# Mutational analysis of a nanobody designed against flavin reductase

The target was a bacterial flavin reductase. Its site comprised a helix, a neighboring strand and adjoining loops.

Target sequence: MQADPGGPGKAAFKQAVGRFASGVTIITTALQDEMHGITASAFTSLSLDPLQVLVCIRNDSRLTEMIATSGHFAVNILSSEQQDLSNEYARPGRPPARVNSPGLPFRPGVTGAPVLEDALAYVECGLAAVHPGGDHTIFVGDVRAAGHNGERSPLVYWCGSYCQVPAAS

Starting nanobody (VHH) sequence: EVQLVESGGGLVQPGGSLRLSCAASGYTGLFVVMGWYRQAPGKGREFVAAIRVLGGTEYADSVKGRFTISRDNSKNTVYLQMNSLRAEDTAVYYCAALPTVNTEPLYWGQGTQVTVSS

Here is the predicted structure of the unmutated complex.
Amino acid sequence: MQADPGGPGKAAFKQAVGRFASGVTIITTALQDEMHGITASAFTSLSLDPLQVLVCIRNDSRLTEMIATSGHFAVNILSSEQQDLSNEYARPGRPPARVNSPGLPFRPGVTGAPVLEDALAYVECGLAAVHPGGDHTIFVGDVRAAGHNGERSPLVYWCGSYCQVPAAS
Amino acid sequence: EVQLVESGGGLVQPGGSLRLSCAASGYTGLFVVMGWYRQAPGKGREFVAAIRVLGGTEYADSVKGRFTISRDNSKNTVYLQMNSLRAEDTAVYYCAALPTVNTEPLYWGQGTQVTVSS
Repeated sequence: MQADPGGPGKAAFKQAVGRFASGVTIITTALQDEMHGITASAFTSLSLDPLQVLVCIRNDSRLTEMIATSGHFAVNILSSEQQDLSNEYARPGRPPARVNSPGLPFRPGVTGAPVLEDALAYVECGLAAVHPGGDHTIFVGDVRAAGHNGERSPLVYWCGSYCQVPAAS
Repeated sequence: EVQLVESGGGLVQPGGSLRLSCAASGYTGLFVVMGWYRQAPGKGREFVAAIRVLGGTEYADSVKGRFTISRDNSKNTVYLQMNSLRAEDTAVYYCAALPTVNTEPLYWGQGTQVTVSS
């Protein structure tokens, strides 16, 4: 394979990074009587002392403005049973929902951030710092609460597709 | 150490214009809010204008339509364009910045004098 002397294009970059299998999250926040959430894989644990994570959200997302204002967010890590929910929250242009809407699968957590009732795991954060990241904004969160739902299997994203992870024996 | 340094103050005639700048140093992140307050002699400090990290603005009623706040996140700098200045705008103008709504105190600059007189 011959290297591109000007560096990789976007397609080559996406092919390379897509080989890194990841979990899938829905990042959520609430402001006044509205909540919003966006499917994202740009999540990582950052620090154990203090307990911190970070997420990267597109600059043109309504969620970015809402997190900066509300000062909190939750990371909802999805199980293999939640692919339809992942697709729903990945759809561009989706408006915020009113809190307490019938059928909304989120409840406010201890921070006020919406927590997915049946998520594989969740982390609730207070906003600790905001950094620029090209066409994204980096939000660093101080972890306020965390939990998980038993031994469910994760929803995995790999090479542009959802994948199954075999159950551990 | 976070420091906010204002510039652009001075003496101007009524109806004139000034542009204030405030550069932040010692902070590598973005402030979720930056803004301007002012204090006239013998009075308390009052809100003038604020701008959020993604561009939302708020103005005191007394300056709406005359003042415009803007920011350049690449330089961690906030600006106040002041047009149609009046004697009542005479004050020390203070820059303020808030790292997040949760944890850090509002940081203040040292102030820059604006004097509007004939």

Residues were numbered sequentially along each chain, not by an antibody scheme. Initially, binder L30 (CDR1) formed a backbone-to-backbone hydrogen bond with target V130 and lay against V130, H131 and P132. Binder L54 (CDR2) rested on target helix residues T64 and E65. In CDR3, T100 hydrogen-bonded to the target backbone at L127, and N102 at G71 and L127. All structures and effects came from comparing computational predictions, not from measurement.

## Trial 1: L54→I

L54→I was predicted to bind worse than the starting design, which remained the parent sequence. Leucine had contacted target T64 and E65. Isoleucine branches closer to the backbone and may have fitted the helix less well, but the variant could not be placed reliably.

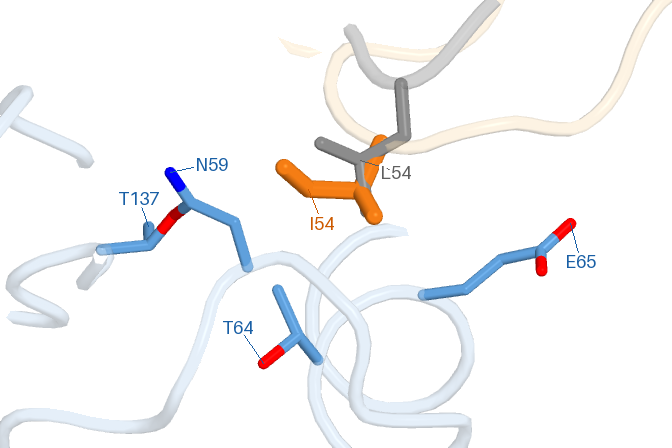
L54→I beside target N59, T64, E65 and T137, with the old side chain gray, the new one orange and target residues blue. These views use one predicted model apiece and draw its polar contacts as dashes; the description keeps to bonds found in a majority of the models.

## Trial 2: G29→S/T100→M

Computed binding went down sharply with G29→S/T100→M. Binder G29 had grazed target V130 and H131, while T100 had hydrogen-bonded to L127. Losing glycine's flexibility or adding methionine's length could have been responsible, but no dependable complex emerged to distinguish them.

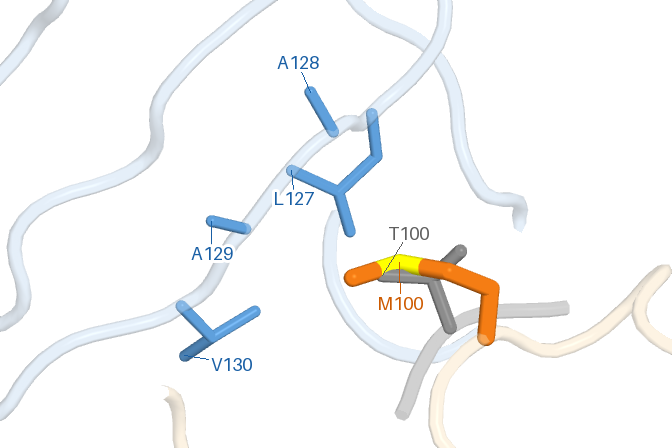
T100→M beside target L127, A128, A129 and V130.

## Trial 3: L54→D

L54→D scored far below the parent sequence. Its binding mode was uncertain, but aspartate plausibly gave up leucine's nonpolar packing while bringing a negative charge near target E65.

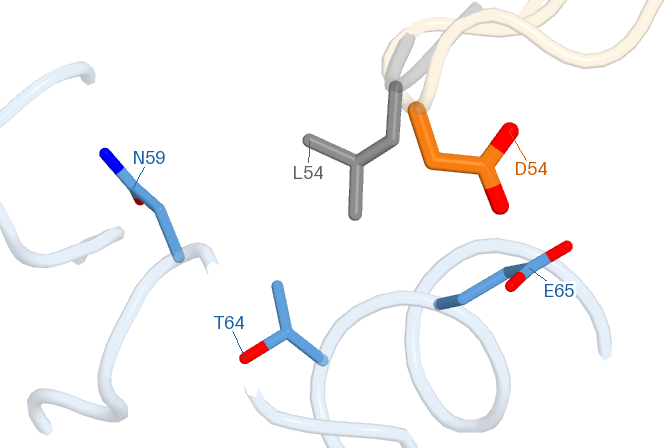
L54→D overlaid on the earlier pose, with target N59, T64 and E65.

## Trial 4: T28→S/L30→N

T28→S/L30→N was expected to reduce affinity greatly, and gave no reliable pose. Binder T28 had only brushed target H131, whereas L30 had covered V130 through P132. Polar asparagine was therefore the likelier cause, although neither mutation was tested alone.

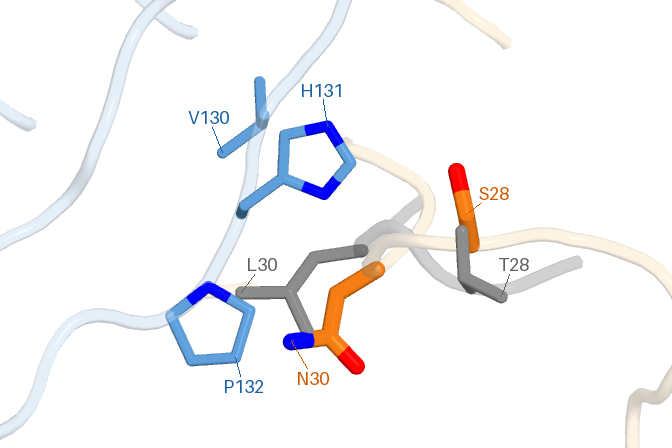
T28→S/L30→N overlaid on the earlier pose, with target V130, H131 and P132.

## Trial 5: L54→P/G56→S

L54→P/G56→S was predicted to bind better and became the parent sequence. Proline kept the contacts with target T64 and E65 and added N59. Serine hydrogen-bonded to E65, where glycine had made no lasting contact, and binder V53 gained packing against target A68 and V130. A stiffer CDR2 may have settled more closely on the helix, but the two contributions could not be separated.

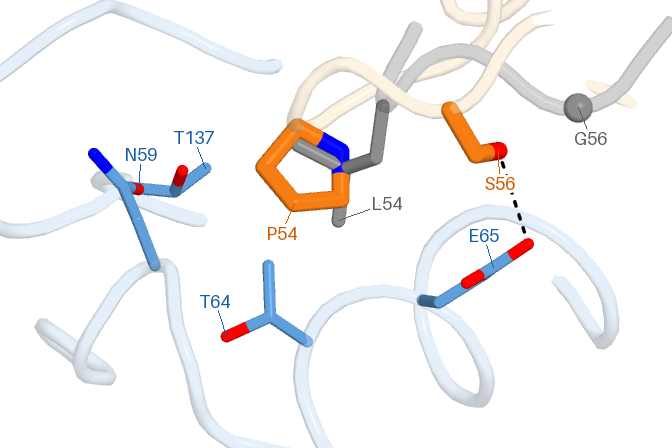
L54→P/G56→S beside target N59, T64, E65 and T137.

## Trial 6: T28→S/L30→Y/T100→S

With T28→S/L30→Y/T100→S, computed binding fell steeply. Binder T28 and T100 had touched the target only lightly in this parent sequence, while L30 had lain along the strand. Tyrosine may have been too bulky there, though the new contacts were unresolved.

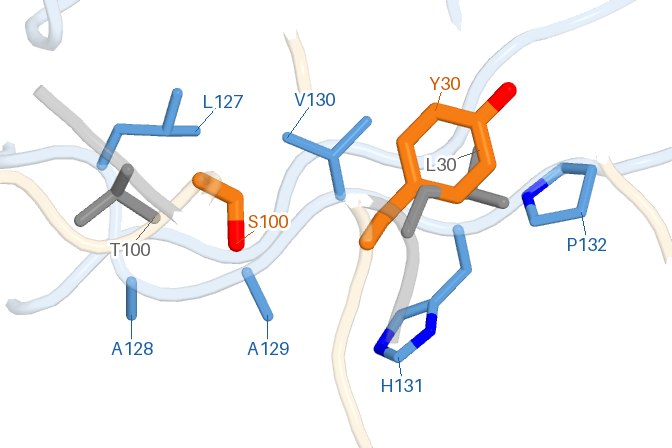
L30→Y/T100→S beside target L127 through P132.

## Trial 7: T28→P/L30→Q/V53→S

T28→P/L30→Q/V53→S was predicted to bind much worse, with no trustworthy placement. Polar side chains replaced binder L30 and V53, both of which had contacted target V130, probably weakening a hydrophobic cluster. Proline might also have distorted CDR1.

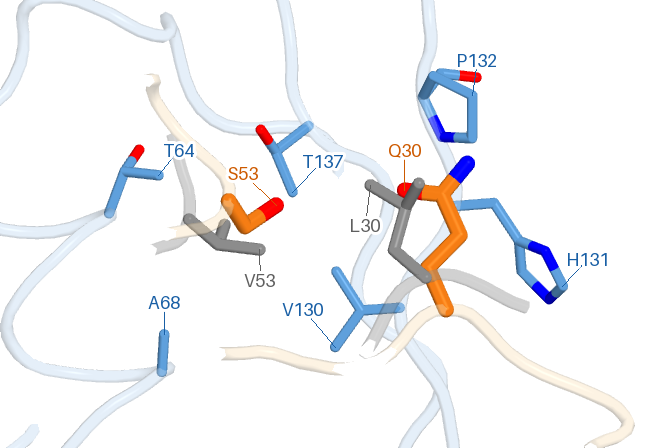
L30→Q/V53→S overlaid on the earlier pose, with target A68, V130, H131 and P132.

## Trial 8: V53→L

V53→L scored below the parent sequence. Valine had contacted both target A68 and V130; leucine kept only V130, and binder V101 lost its packing against target T69. Since both side chains are hydrophobic, size or shape seemed to matter here.

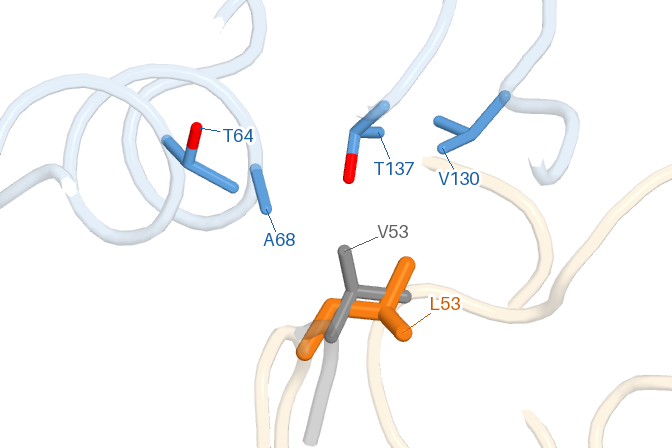
V53→L beside target T64, A68, V130 and T137.

## Trial 9: V101→P

Computed binding went up with V101→P, which was carried forward. Valine had rested on target T69, and proline reached both T69 and G71. Its ring may have held CDR3 in a shape suited to the end of the helix.

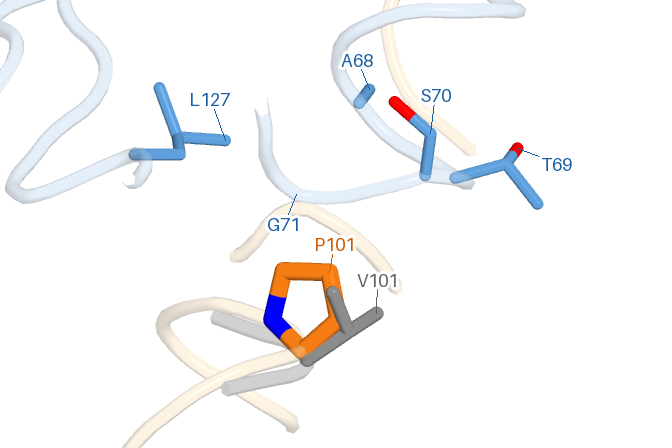
V101→P beside target A68 through G71 and L127.

## Trial 10: P101→N

P101→N was expected to reduce affinity. Asparagine stayed against target T69 and hydrogen-bonded to its backbone, but no longer contacted G71. Binder N102 also lost its bond to the G71 backbone. The new hydrogen bond apparently did not make up for proline's fit and rigidity.

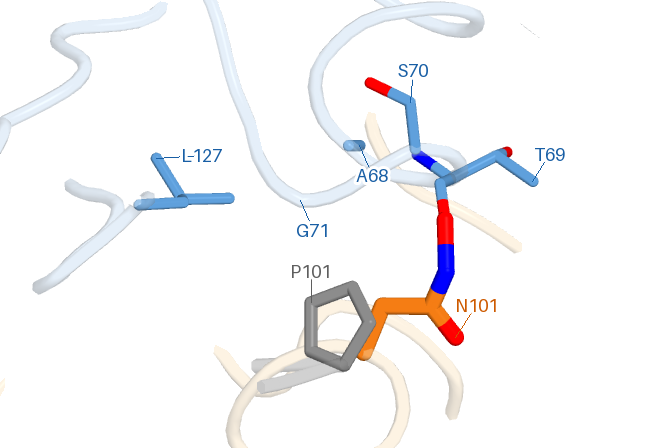
P101→N beside target A68 through G71 and L127.

## Trial 11: R52→K/V53→L

R52→K/V53→L was predicted to bind worse. Binder position 52 traded a marginal contact with target E65 for one with T69. Leucine again kept target V130 and lost A68, consistent with its effect alone, leaving lysine's role unclear.

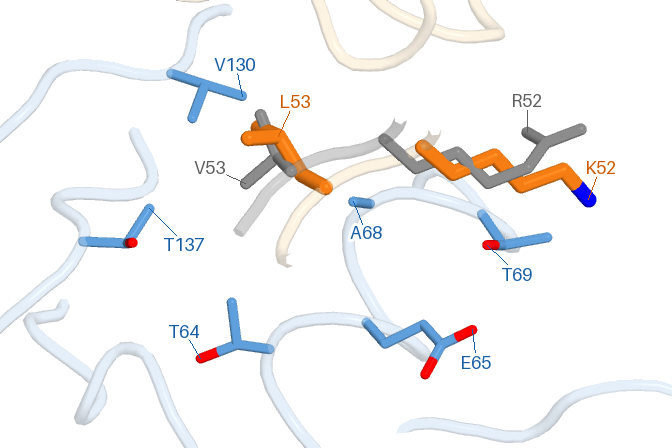
R52→K/V53→L beside target E65, A68, T69 and V130.

## Trial 12: V32→I/P54→M

V32→I/P54→M scored far below the parent sequence. Binder V32 had sat against target A68, whereas isoleucine only skimmed A68 and V130. Methionine retained proline's partners, N59, T64 and E65, but binder V53 lost both A68 and V130. Either larger side chain might have displaced it.

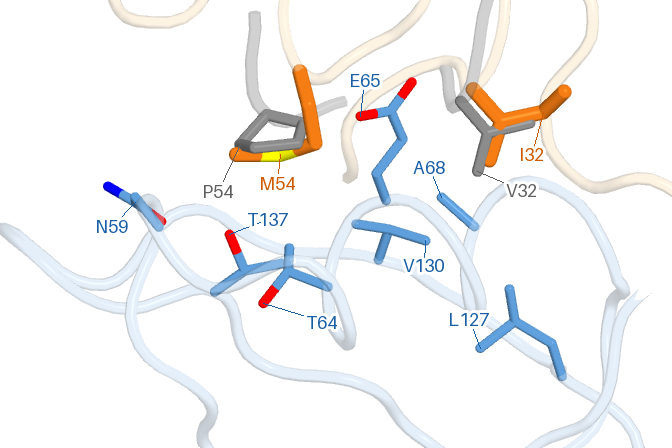
V32→I/P54→M beside target N59, T64, E65, A68 and V130.

## Trial 13: L30→M/M34→E/T100→I

L30→M/M34→E/T100→I was expected to enhance affinity and became the parent sequence. Binder M30 preserved leucine's packing and backbone bond, and position 34 made no persistent contact before or after. Isoleucine extended threonine's packing from target L127 to A128 and A129, while binder N102 moved its hydrogen bond from the backbone of target G71 to that of S70. Wider coverage of the nonpolar strand was a plausible cause, but no mutation was isolated.

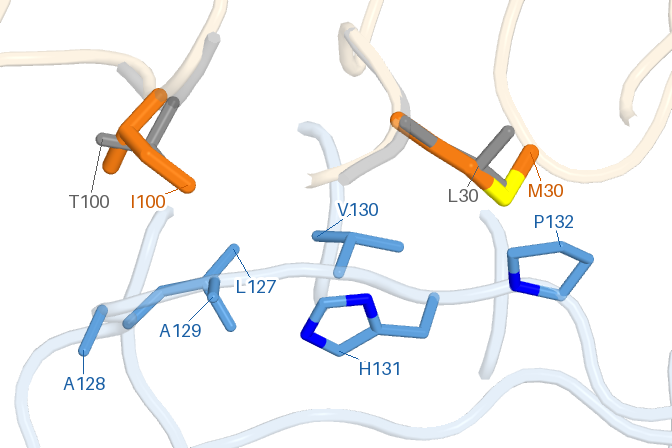
L30→M/T100→I beside target L127 through P132.

## Trial 14: V53→F/S56→R/N102→P

Computed binding dropped sharply with V53→F/S56→R/N102→P. Phenylalanine added target T64, T137 and F139, arginine formed a salt bridge with E65 in place of serine's hydrogen bond, and binder I100 reached A68. However, proline exchanged the bond to target S70 for packing against T69. Binder M30 also lost its V130 backbone bond and H131 contact, and binder V32 lost A68. These losses apparently outweighed the gains, perhaps because the aromatic ring crowded CDR1.

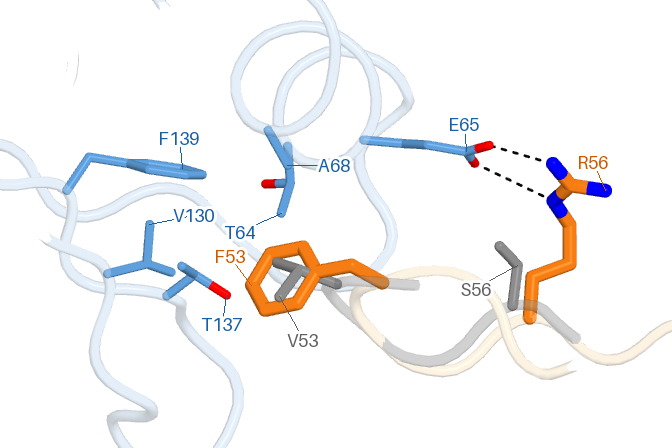
V53→F/S56→R beside target T64, E65, A68, V130, T137 and F139.

## Trial 15: G29→Q/V53→S/P54→S

G29→Q/V53→S/P54→S was predicted to bind far worse and could not be positioned with confidence. The serines probably weakened the packing of binder V53 and P54 around the helix, while glutamine may have lacked room near target V130 and H131.

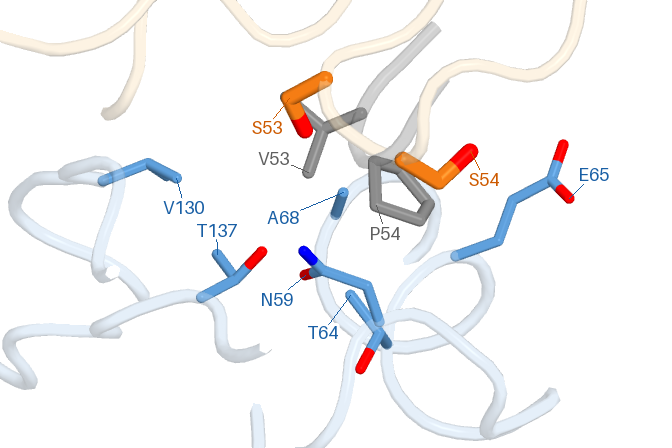
V53→S/P54→S overlaid on the earlier pose, with target N59, T64, E65, A68 and V130.

## L30→M/M34→E/L54→P/G56→S/T100→I/V101→P

The best design combined the mutations of trials 5, 9 and 13. It scored far above the starting design, and its interface was predicted with confidence.

Final sequence: EVQLVESGGGLVQPGGSLRLSCAASGYTGMFVVEGWYRQAPGKGREFVAAIRVPGSTEYADSVKGRFTISRDNSKNTVYLQMNSLRAEDTAVYYCAALPIPNTEPLYWGQGTQVTVSS

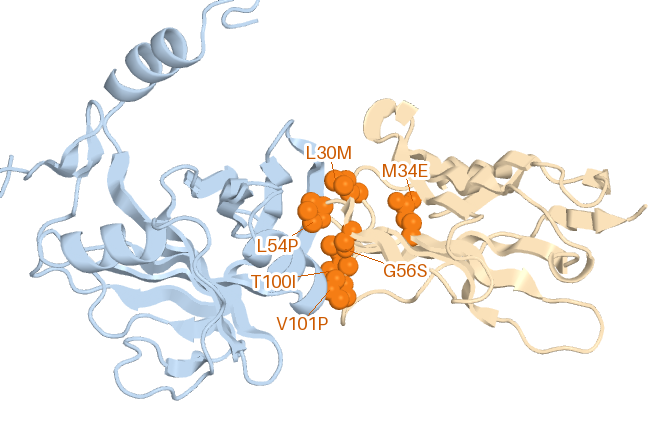
The final complex, with the target pale blue, the binder pale orange and side chains differing from the start as orange spheres.

Along the target strand, the predictions favored nonpolar, nonaromatic side chains: leucine or methionine at binder position 30, backbone-bonded to V130, and isoleucine at 100 over L127 to A129. Binder framework residue N73 added packing against target P132. At the helix, they favored compact binder residues: valines at 32 and 53 against A68, proline at 54 against N59, T64 and E65, and serine at 56 bonded to E65. At the helix end, they favored proline at 101 against target G71 and asparagine at 102 bonded to the target backbone.

The predictions disfavored polar residues at binder positions 30, 53, 54 and 101, especially aspartate at 54, as well as extra bulk at 53 and new contacts gained at the expense of the V130 backbone bond. Many of these preferences rested on combined mutations, and only positions 53, 54 and 101 were varied alone.